# Fitting a nanobody to a bacterial GIY-YIG domain

A surface that mixes charged, aromatic and aliphatic side chains poses a chemical problem: a binder must cover the nonpolar groups while supplying partners for the polar groups it takes away from water. The target here, a bacterial GIY-YIG domain-containing protein, presents such a surface across its helices and strands. All structures and all gains, losses and ties below are computed rather than measured.

Target sequence: MKSFYAYIMASKRNGTLYVGSTSDLIKRVWEHKNKVIPGFSARYNVHILVYYEVHETYIEAARREKRFKNWCRQWKLNLIEELNPEWRDLYEEICS

Starting nanobody: EVQLVESGGGLVQAGGSLRLSCVASGITGGIDPMAWYRQPPGNERDWVATILTKGTDYADSVKGRFTVSRDNAKNTLYLQMNSLEPEDTATYYCWDLRRQIWGQGTLVTVSS

Folding the sequences together gives this model.
């Protein structure tokens, strides 16, 4: 069964946040870390995976991404602080 | 191991109210952030509400009509649904954000 992801990247603790969705989280986070595609995440050095969700369909993940984008910054910070208070980079966890 | 069990669904006429419960078993170490989703017949699951320690957020379609609360001593999440509309007909699921696990769902049918 194929999985889909909604995720939040950060530049640092309490830094610039980026929200996205993808069918291949490991590859997409690698692309952010290596600045493969020019844009917001490359410009603001958004390279830490601080939160992600696994969804069963593309549509569920995309709707969740849209909700995260509509959240004010404080709501995203509240989510991160509750689930990942040390702002650990979750990339190694998903690669293992 | 954590399991989520929803209850309280049923048939209700438009304008009516229901309260759903989600009981979490096997939880240790504190309160998890929780969410309610719903899946209308023949459609994708759609987000309803999320409760964090610092507040609750709702989908626009349910704001002012639905209220999420929880009782941490009983490990139970609630969804109070008022002013129900036929479009609220769906199977309702609770979801644990930390563990990313779903409950089994409880069916709500709103008739006109």
């Amino acid at each position: 069964m194929k999985s889909f992801y909604a995720y939040i990247m950060a530049s640092k603790r309490n830094g610039t946040l980026y929200v996205g969705s993808t069918s291949d989280l490991i590859k997409r986070v690698w692309e952010h870390k290596n600045k493969v595609i020019p844009g917001f995440s490359a410009r603001y050095n958004v390279h830490i995976l601080v939160y992600y969700e696994v969804h069963e369909t593309y549509i569920e993940a995309a709707r969740r991404e849209k909700r995260f984008k509509n959240w004010c910054r404080q709501w995203k910070l509240n989510l991160i602080e509750e689930l990942n208070p040390e702002w650990r980079d979750l990339y190694e966890e998903i690669c293992s | 191991e954590v399991q989520l069990v929803e209850s309280g669904g049923g048939l209700v006429q438009a304008g009516g109210s229901l309260r759903l419960s989600c009981v979490a078993s096997g939880i240790t170490g504190g309160i998890d952030p929780m969410a309610w989703y719903r899946q209308p017949p023949g459609n994708e699951r759609d987000w309803v509400a999320t409760i964090l320690t610092k507040g609750t957020d709702y989908a626009d379609s349910v704001k002012g009509r639905f209220t999420v609360s929880r009782d941490n001593a009983k490990n139970t999440l609630y969804l109070q649904m008022n002013s129900l509309e036929p479009e609220d007909t769906a199977t309702y699921y609770c979801w644990d954000l930390r563990r990313q696990i779903w409950g089994q769902g409880t069916l709500v049918t709103v008739s006109s």

Residues are numbered sequentially along each chain, not by an antibody convention. In the starting model, the binder's CDR2 loop lies against target Trp71, Trp75, Asn78, Leu79 and Glu82. CDR1 and CDR3 meet Glu82 and Leu83, and CDR3 also reaches the strand at Tyr52 to Val54. Each design mutates the parent sequence, meaning the best binder so far.

## T53V and Y58P

Our calculations indicate that T53V and Y58P, both in CDR2, are together neutral toward complex formation. Binder Val53 loses threonine's side-chain hydrogen bond to target Glu82 but keeps the backbone bond and adds packing. Binder Pro58 gains a backbone hydrogen bond to target Arg67. These changes may offset one another, and the parent stays.

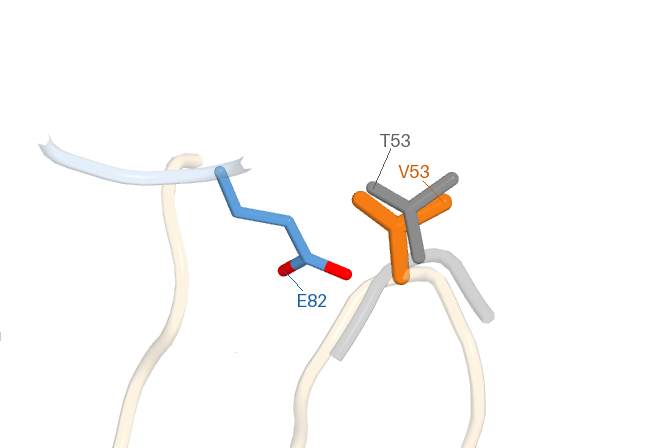
T53V beside target Glu82, with the old side chain in gray, the new in orange and the target in blue. Dashes in these pictures mark polar contacts in a single prediction; the text follows the consensus of the predictions, so the two can differ.

## D57G and Y58L

D57G with Y58L is likely a setback. Binder Asp57, in CDR2, forms a salt bridge with target Arg67, hydrogen-bonds to Trp71 and lies against Trp75. Glycine leaves only a graze of Trp75, while binder Leu58 makes no lasting contact. Since the original tyrosine contributes little, the missing carboxylate is the more plausible cause.

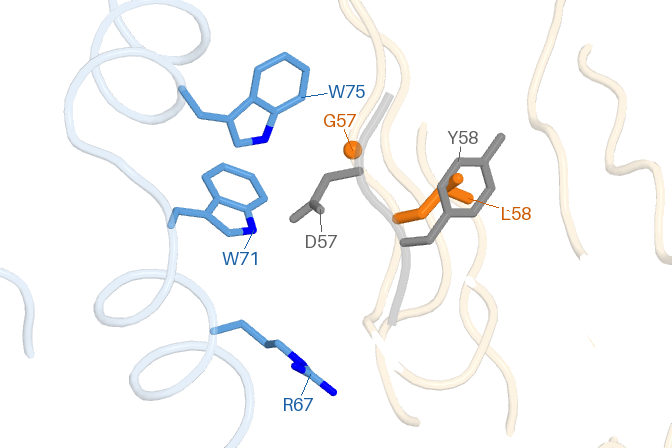
D57G and Y58L with target Arg67, Trp71 and Trp75.

## G55V, L97F and Q100G

With G55V, L97F and Q100G, predicted target engagement is comparable to the parent's, although the binder shifts. Its Val55 reaches target Asn78. In CDR3, Gly100 gives up glutamine's hydrogen bonds to the target strand, but Phe97 settles against target Glu53 and His55 and bonds to Val54, backbone to backbone. One strand attachment may replace another. The parent is kept.

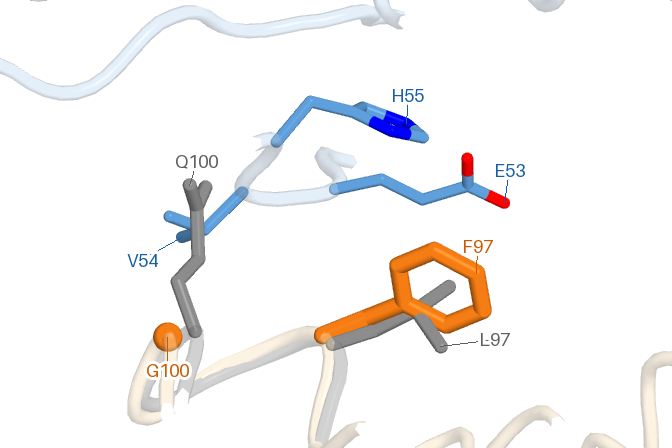
L97F and Q100G with target Glu53, Val54 and His55, the old binder laid onto the new pose.

## P33Y, L52R and G55N

Our calculations indicate that P33Y, L52R and G55N strongly disfavor complex formation. No reliable binding arrangement emerges. In the parent, binder Pro33 rests on target Glu82 and Leu83, and binder Leu52 on Trp75, Asn78 and Leu79. A bulky ring and a charged arginine may fit these spaces poorly, but the mutations cannot be separated.

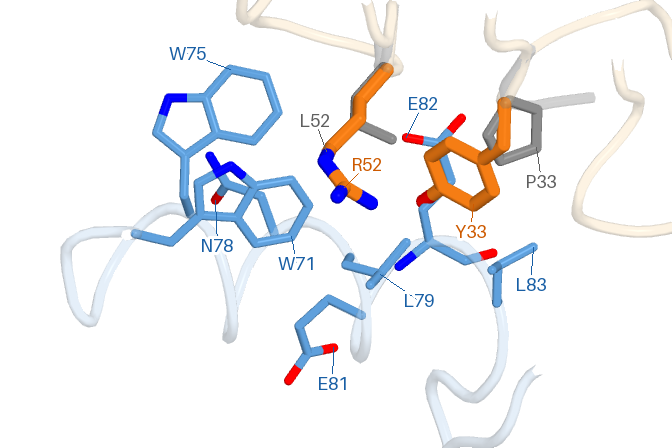
L52R and P33Y laid onto the parent's pose, near target Trp75, Asn78, Leu79, Glu82 and Leu83.

## G55T and R98Q

G55T with R98Q is likely a major setback, again leaving the binder's placement uncertain. Its Gly55 only brushes target Trp75, whereas its Arg98, in CDR3, hydrogen-bonds to the target's Glu82 backbone and covers Leu83. Neutral, shorter glutamine may be a poor substitute, though branched threonine could also disturb CDR2.

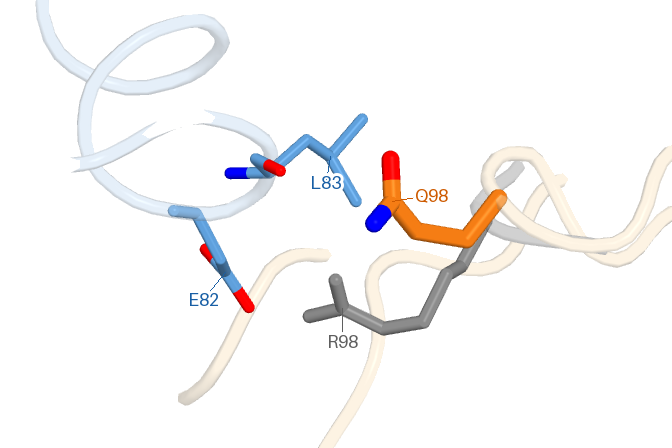
R98Q laid onto the parent's pose, beside target Glu82 and Leu83.

## P33A, G55F and R98K

With P33A, G55F and R98K, predicted target engagement improves, and this design becomes the parent sequence. Where glycine offered almost nothing, binder Phe55 packs against target Trp71, Trp75 and Asn78. Binder Ala33 makes lighter contact than proline, and Lys98 keeps target Leu83 covered without arginine's hydrogen bond. A phenyl ring suits the flat tryptophan surfaces and plausibly supplies the gain, though it is not tested alone.

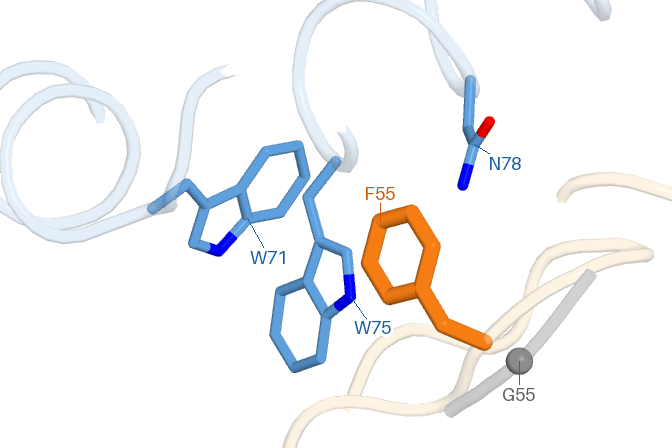
G55F with target Trp71, Trp75 and Asn78.

## A33Q, W95Y and Q100L

Our calculations indicate that A33Q, W95Y and Q100L sharply disfavor complex formation, with no trustworthy model of the complex. In the parent, binder Trp95 and Gln100 both lean on target Glu53, and Gln100 hydrogen-bonds to the backbone of Tyr52 and Val54. Leucine's side chain cannot make those bonds. The smaller ring at binder position 95 and the longer side chain at 33 may also matter.

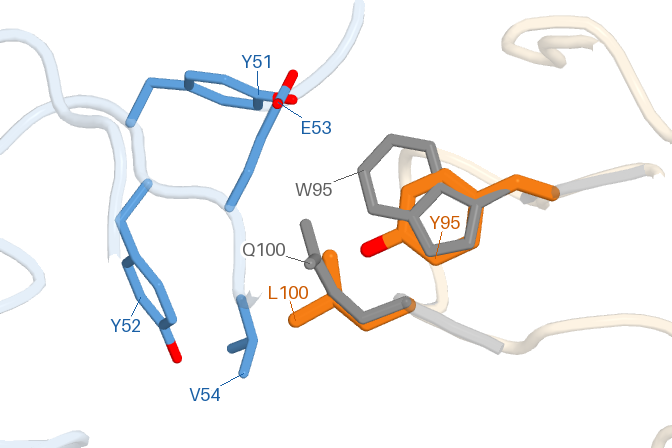
Q100L and W95Y laid onto the parent's pose, near target Tyr51, Tyr52, Glu53 and Val54.

## D32L and T50S

D32L with T50S is likely a wash. Binder Asp32, in CDR1, sits near the like charge of target Glu82, and leucine replaces that encounter with packing. Binder position 50 scarcely reaches target Arg64 either way. Removing the repulsion brings no net benefit here, perhaps because binder Leu97 also leaves target Leu83. The parent stands.

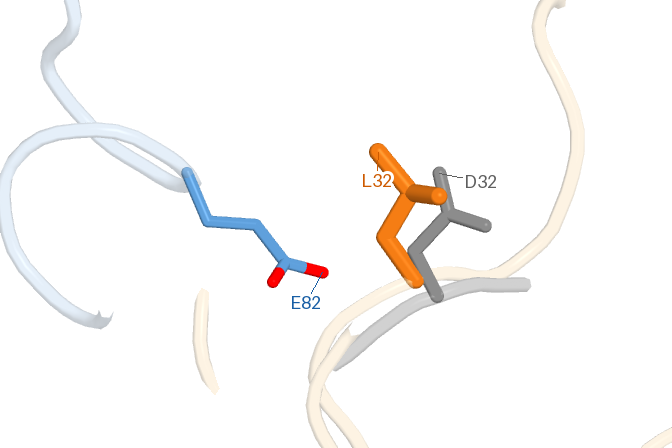
D32L beside target Glu82.

## D32N and L52G

Predicted target engagement rises with D32N and L52G, and both are carried forward. Binder Asn32 sheds the negative charge and rests on target Leu83. Gly52 gives up leucine's packing on target Leu79 and Glu82, but binder Phe55 now reaches Leu79. Binder Ala33 and Lys54 gain backbone hydrogen bonds to target Glu82 and Asn78, respectively. Removing bulk may let the loops settle closer, though the two mutations share the credit.

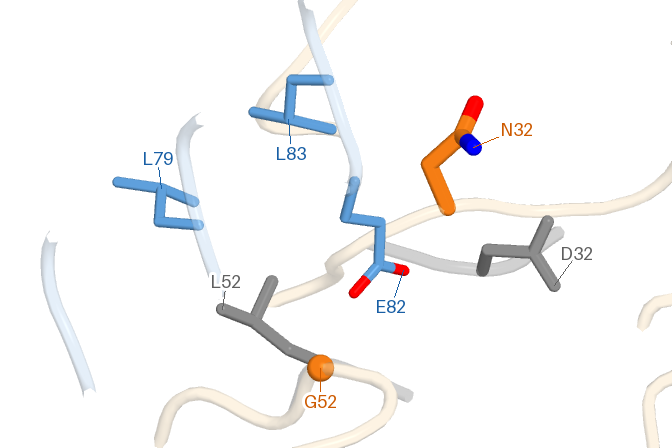
D32N and L52G with target Leu79, Glu82 and Leu83.

## A33V and F55Y

Our calculations indicate that A33V and F55Y strongly disfavor complex formation. Binder Val33 packs against target Leu79, Glu82 and Leu83 but lacks alanine's backbone bond to Glu82, and binder Lys54 loses its bond to Asn78. Tyr55 touches the same target residues as phenylalanine. The added bulk may displace the loops, although the contacts hardly explain so large a loss.

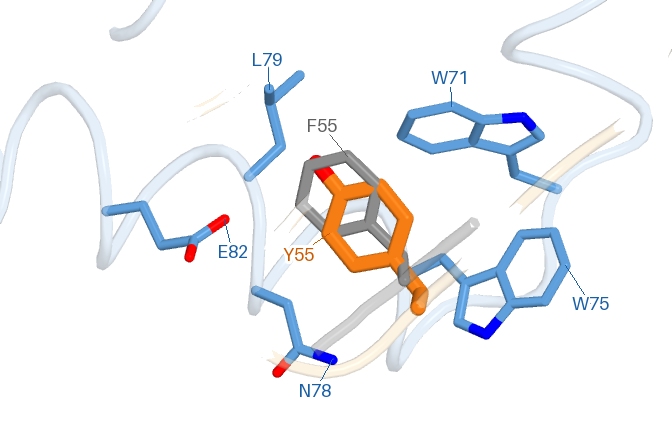
F55Y with target Trp71, Trp75, Asn78, Leu79 and Glu82.

## F55Y, T56S and K98E

The combination of F55Y, T56S and K98E is likely a setback. Binder Tyr55 keeps its packing and adds a hydrogen bond to target Glu82, while position 56 remains peripheral. Binder Glu98 still covers target Leu83 but brings a negative charge toward the region of Glu82. That reversal, or the cost of stripping water from tyrosine's hydroxyl, may outweigh the new bond.

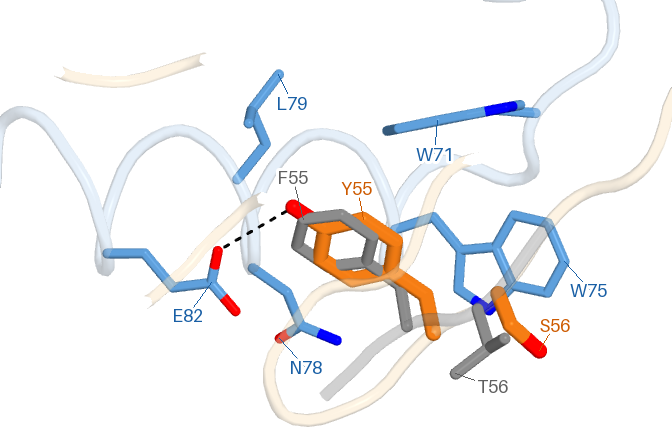
F55Y and T56S with target Trp71, Trp75, Asn78, Leu79 and Glu82.

## A33P, G52S and F55Y

With A33P, G52S and F55Y, predicted target engagement falls far below the parent's. Binder Ser52 gains a hydrogen bond to target Glu82, but binder positions 33, 53 and 54 lose their backbone bonds to Glu82 or Asn78. Proline has no backbone NH to donate, and Tyr55 no longer reaches target Leu79. The loops appear less well seated.

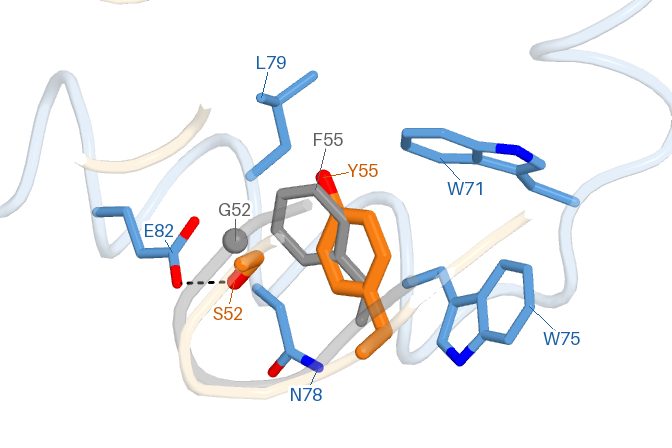
F55Y and G52S with target Trp71, Trp75, Asn78, Leu79 and Glu82.

## N32L and G52Q

Our calculations indicate that N32L and G52Q disfavor complex formation. Binder Leu32 extends its packing to target Glu82, and Gln52 hydrogen-bonds to Glu82 and the Asn78 backbone. However, binder Lys54 loses its bond to Asn78, Phe55 leaves Leu79, and Asp57 stops packing against Trp71. Glutamine seems to gain its contacts at its neighbors' expense.

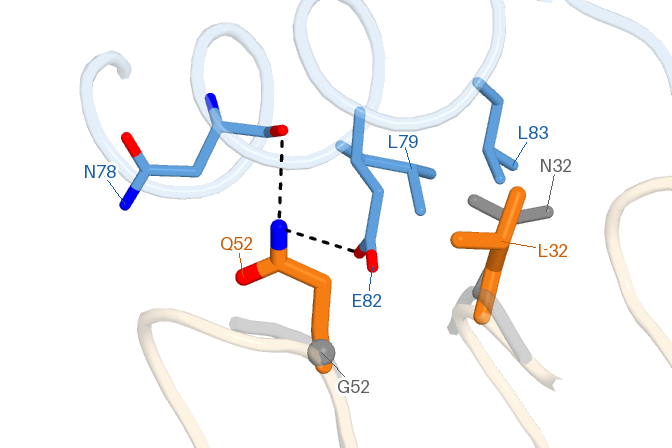
G52Q and N32L with target Asn78, Leu79, Glu82 and Leu83.

## G52L, F55M and K98R

Together, G52L, F55M and K98R are likely a wash. Flexible Met55 still covers target Trp71, Trp75 and Asn78, while binder Leu52 takes over Leu79. Binder Arg98 regains its bond to the target's Glu82 backbone, perhaps offsetting backbone bonds lost at binder positions 33 and 54. The patch thus appears to accept another nonpolar arrangement, but the parent is retained.

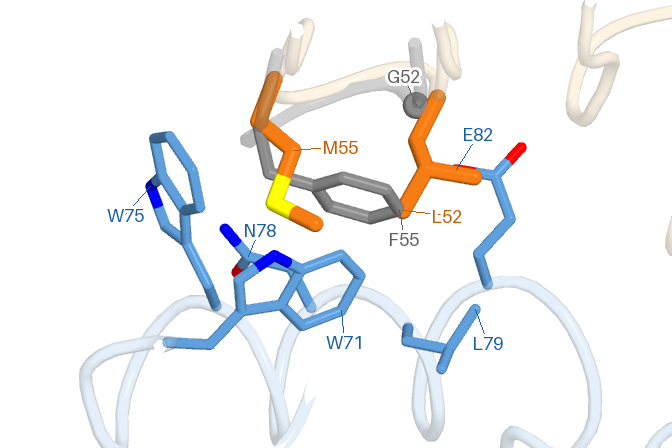
F55M and G52L with target Trp71, Trp75, Asn78, Leu79 and Glu82.

## T56L and Q100V

Predicted target engagement declines with T56L and Q100V. Binder position 56 only skims target Trp75, before and after. Val100, however, loses glutamine's bonds to the backbone of target Tyr52 and Val54 and its packing on Glu53. Unlike the design containing Q100G, this one offers no replacement grip on the strand, which probably explains the difference.

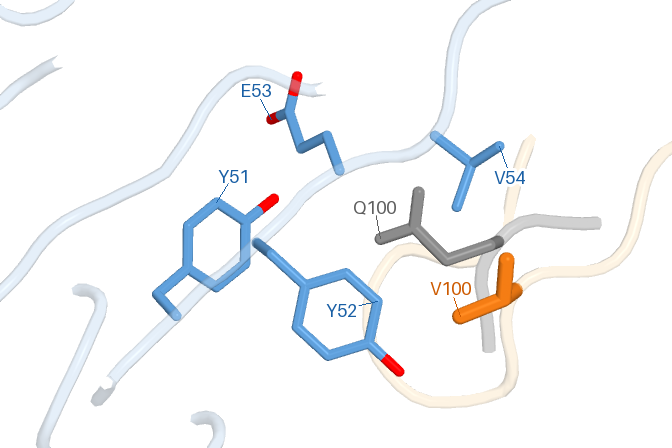
Q100V with target Tyr51, Tyr52, Glu53 and Val54.

## G52A and F55I

Our calculations indicate that G52A and F55I disfavor complex formation. Binder Ala52 makes only glancing contacts, and Ile55 touches the same target residues as phenylalanine. Binder Lys54 leaves target Asn78 and bonds to Trp75 instead. Branched isoleucine may fit the tryptophans less closely, or alanine may nudge the loop; the contacts do not settle which.

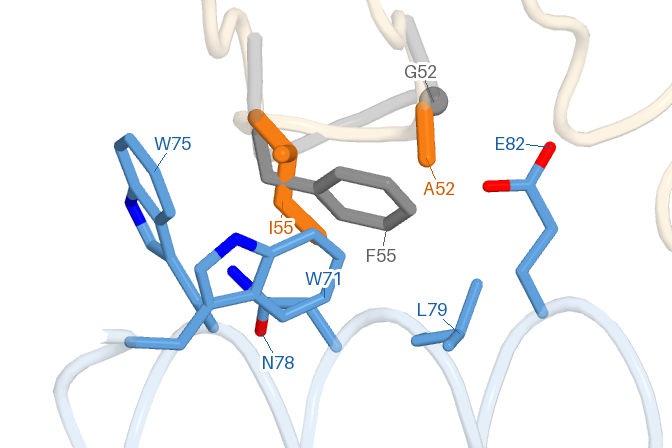
F55I and G52A with target Trp71, Trp75, Asn78, Leu79 and Glu82.

## D57I and Q100Y

D57I with Q100Y is likely a severe setback, and no dependable pose is found. Isoleucine cannot reproduce binder Asp57's polar links to target Arg67 and Trp71. Tyrosine can hydrogen-bond, but its rigid ring is unlikely to meet the target strand as glutamine's amide does. Two separate attachments are probably weakened at once.

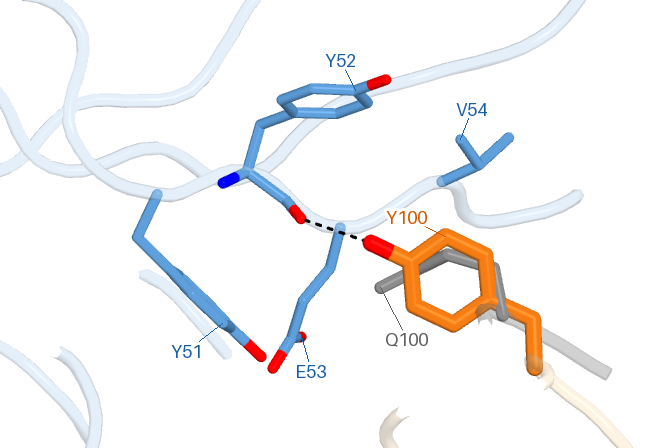
Q100Y with target Tyr51, Tyr52, Glu53 and Val54.

## Y58F, L97E and K98A

With Y58F, L97E and K98A, predicted target engagement drops steeply and the binder's position becomes unclear. Binder Tyr58 bonds to target Arg67 through its backbone, which phenylalanine shares. The CDR3 mutations look more suspect: Glu97 puts a charge near target Glu53, Leu79 and Leu83, while Ala98 removes the long lysine chain that covers Leu83.

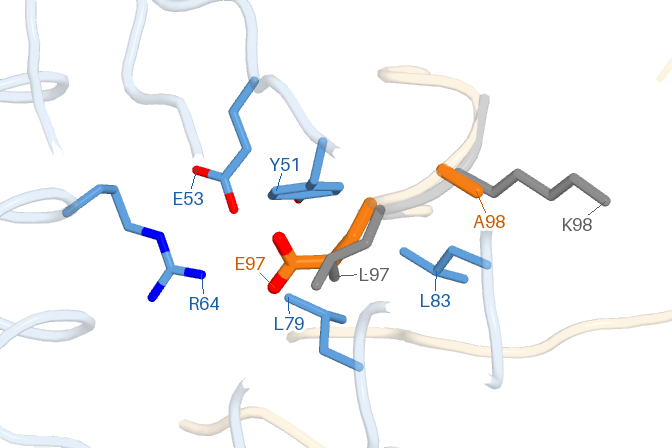
L97E and K98A laid onto the parent's pose, near target Tyr51, Glu53, Arg64, Leu79 and Leu83.

## G52F, D57W and Q100L

Our calculations indicate that G52F, D57W and Q100L heavily disfavor complex formation, yielding no convincing arrangement. Phenylalanine adds bulk beside target Glu82, while the other mutations remove the binder's salt bridge to Arg67 and its side-chain bonds to the strand. Extra nonpolar surface apparently cannot replace these polar pairings.

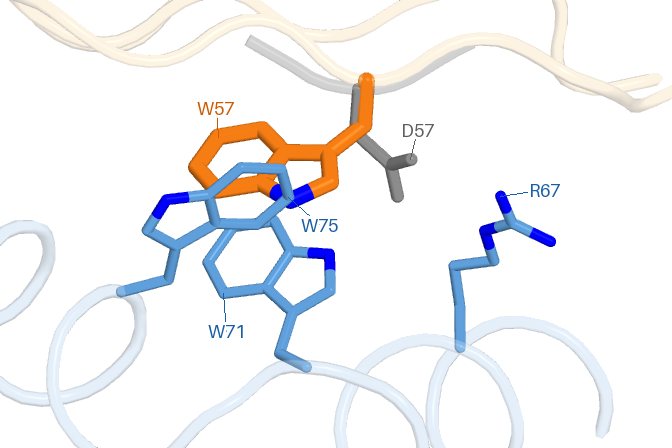
D57W laid onto the parent's pose, beside target Arg67, Trp71 and Trp75.

## What this target asks of a binder

The best design carries D32N, P33A, L52G, G55F and R98K. It is predicted to bind far better than the starting nanobody, although its modelled interface is only moderately certain.

Final sequence: EVQLVESGGGLVQAGGSLRLSCVASGITGGINAMAWYRQPPGNERDWVATIGTKFTDYADSVKGRFTVSRDNAKNTLYLQMNSLEPEDTATYYCWDLKRQIWGQGTLVTVSS

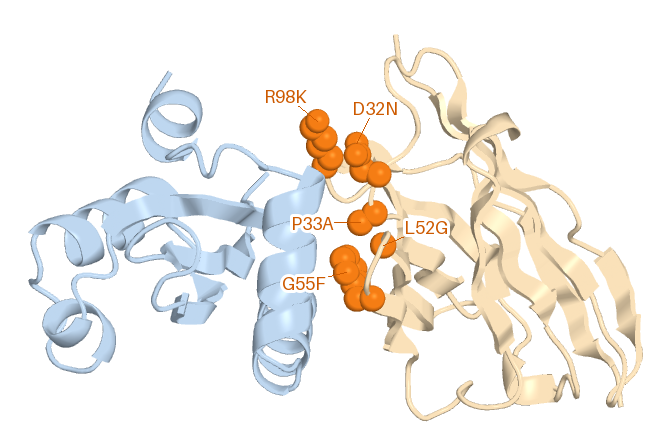
The final complex, with the target in pale blue, the binder in pale orange and side chains that differ from the start as orange spheres.

The predictions favor a nonpolar center surrounded by well-placed polar groups, though each positional preference is inferred from combined mutations. Binder position 55 should cover target Trp71, Trp75, Asn78 and Leu79. Phenylalanine does this with Gly52 beside it, and methionine with Leu52 and Arg98 is comparable. Alanine at 33 and neutral asparagine at 32 suit the helix surface at target Glu82 and Leu83, as does a long, positive lysine or arginine at 98.

Around this center, the predictions favor keeping binder Asp57 for target Arg67 and Trp71, and binder Gln100 for the target strand unless another contact replaces it. Binder Trp95 rests on target Glu53, while framework Asp46 and Arg70 form salt bridges with target Arg63 and Glu82, respectively.

The models argue against removing the carboxylate at binder position 57, placing acids at 97 or 98, enlarging position 33 or using tyrosine at 55. New side-chain contacts should not come at the expense of the binder's backbone hydrogen bonds to target Asn78 and Glu82.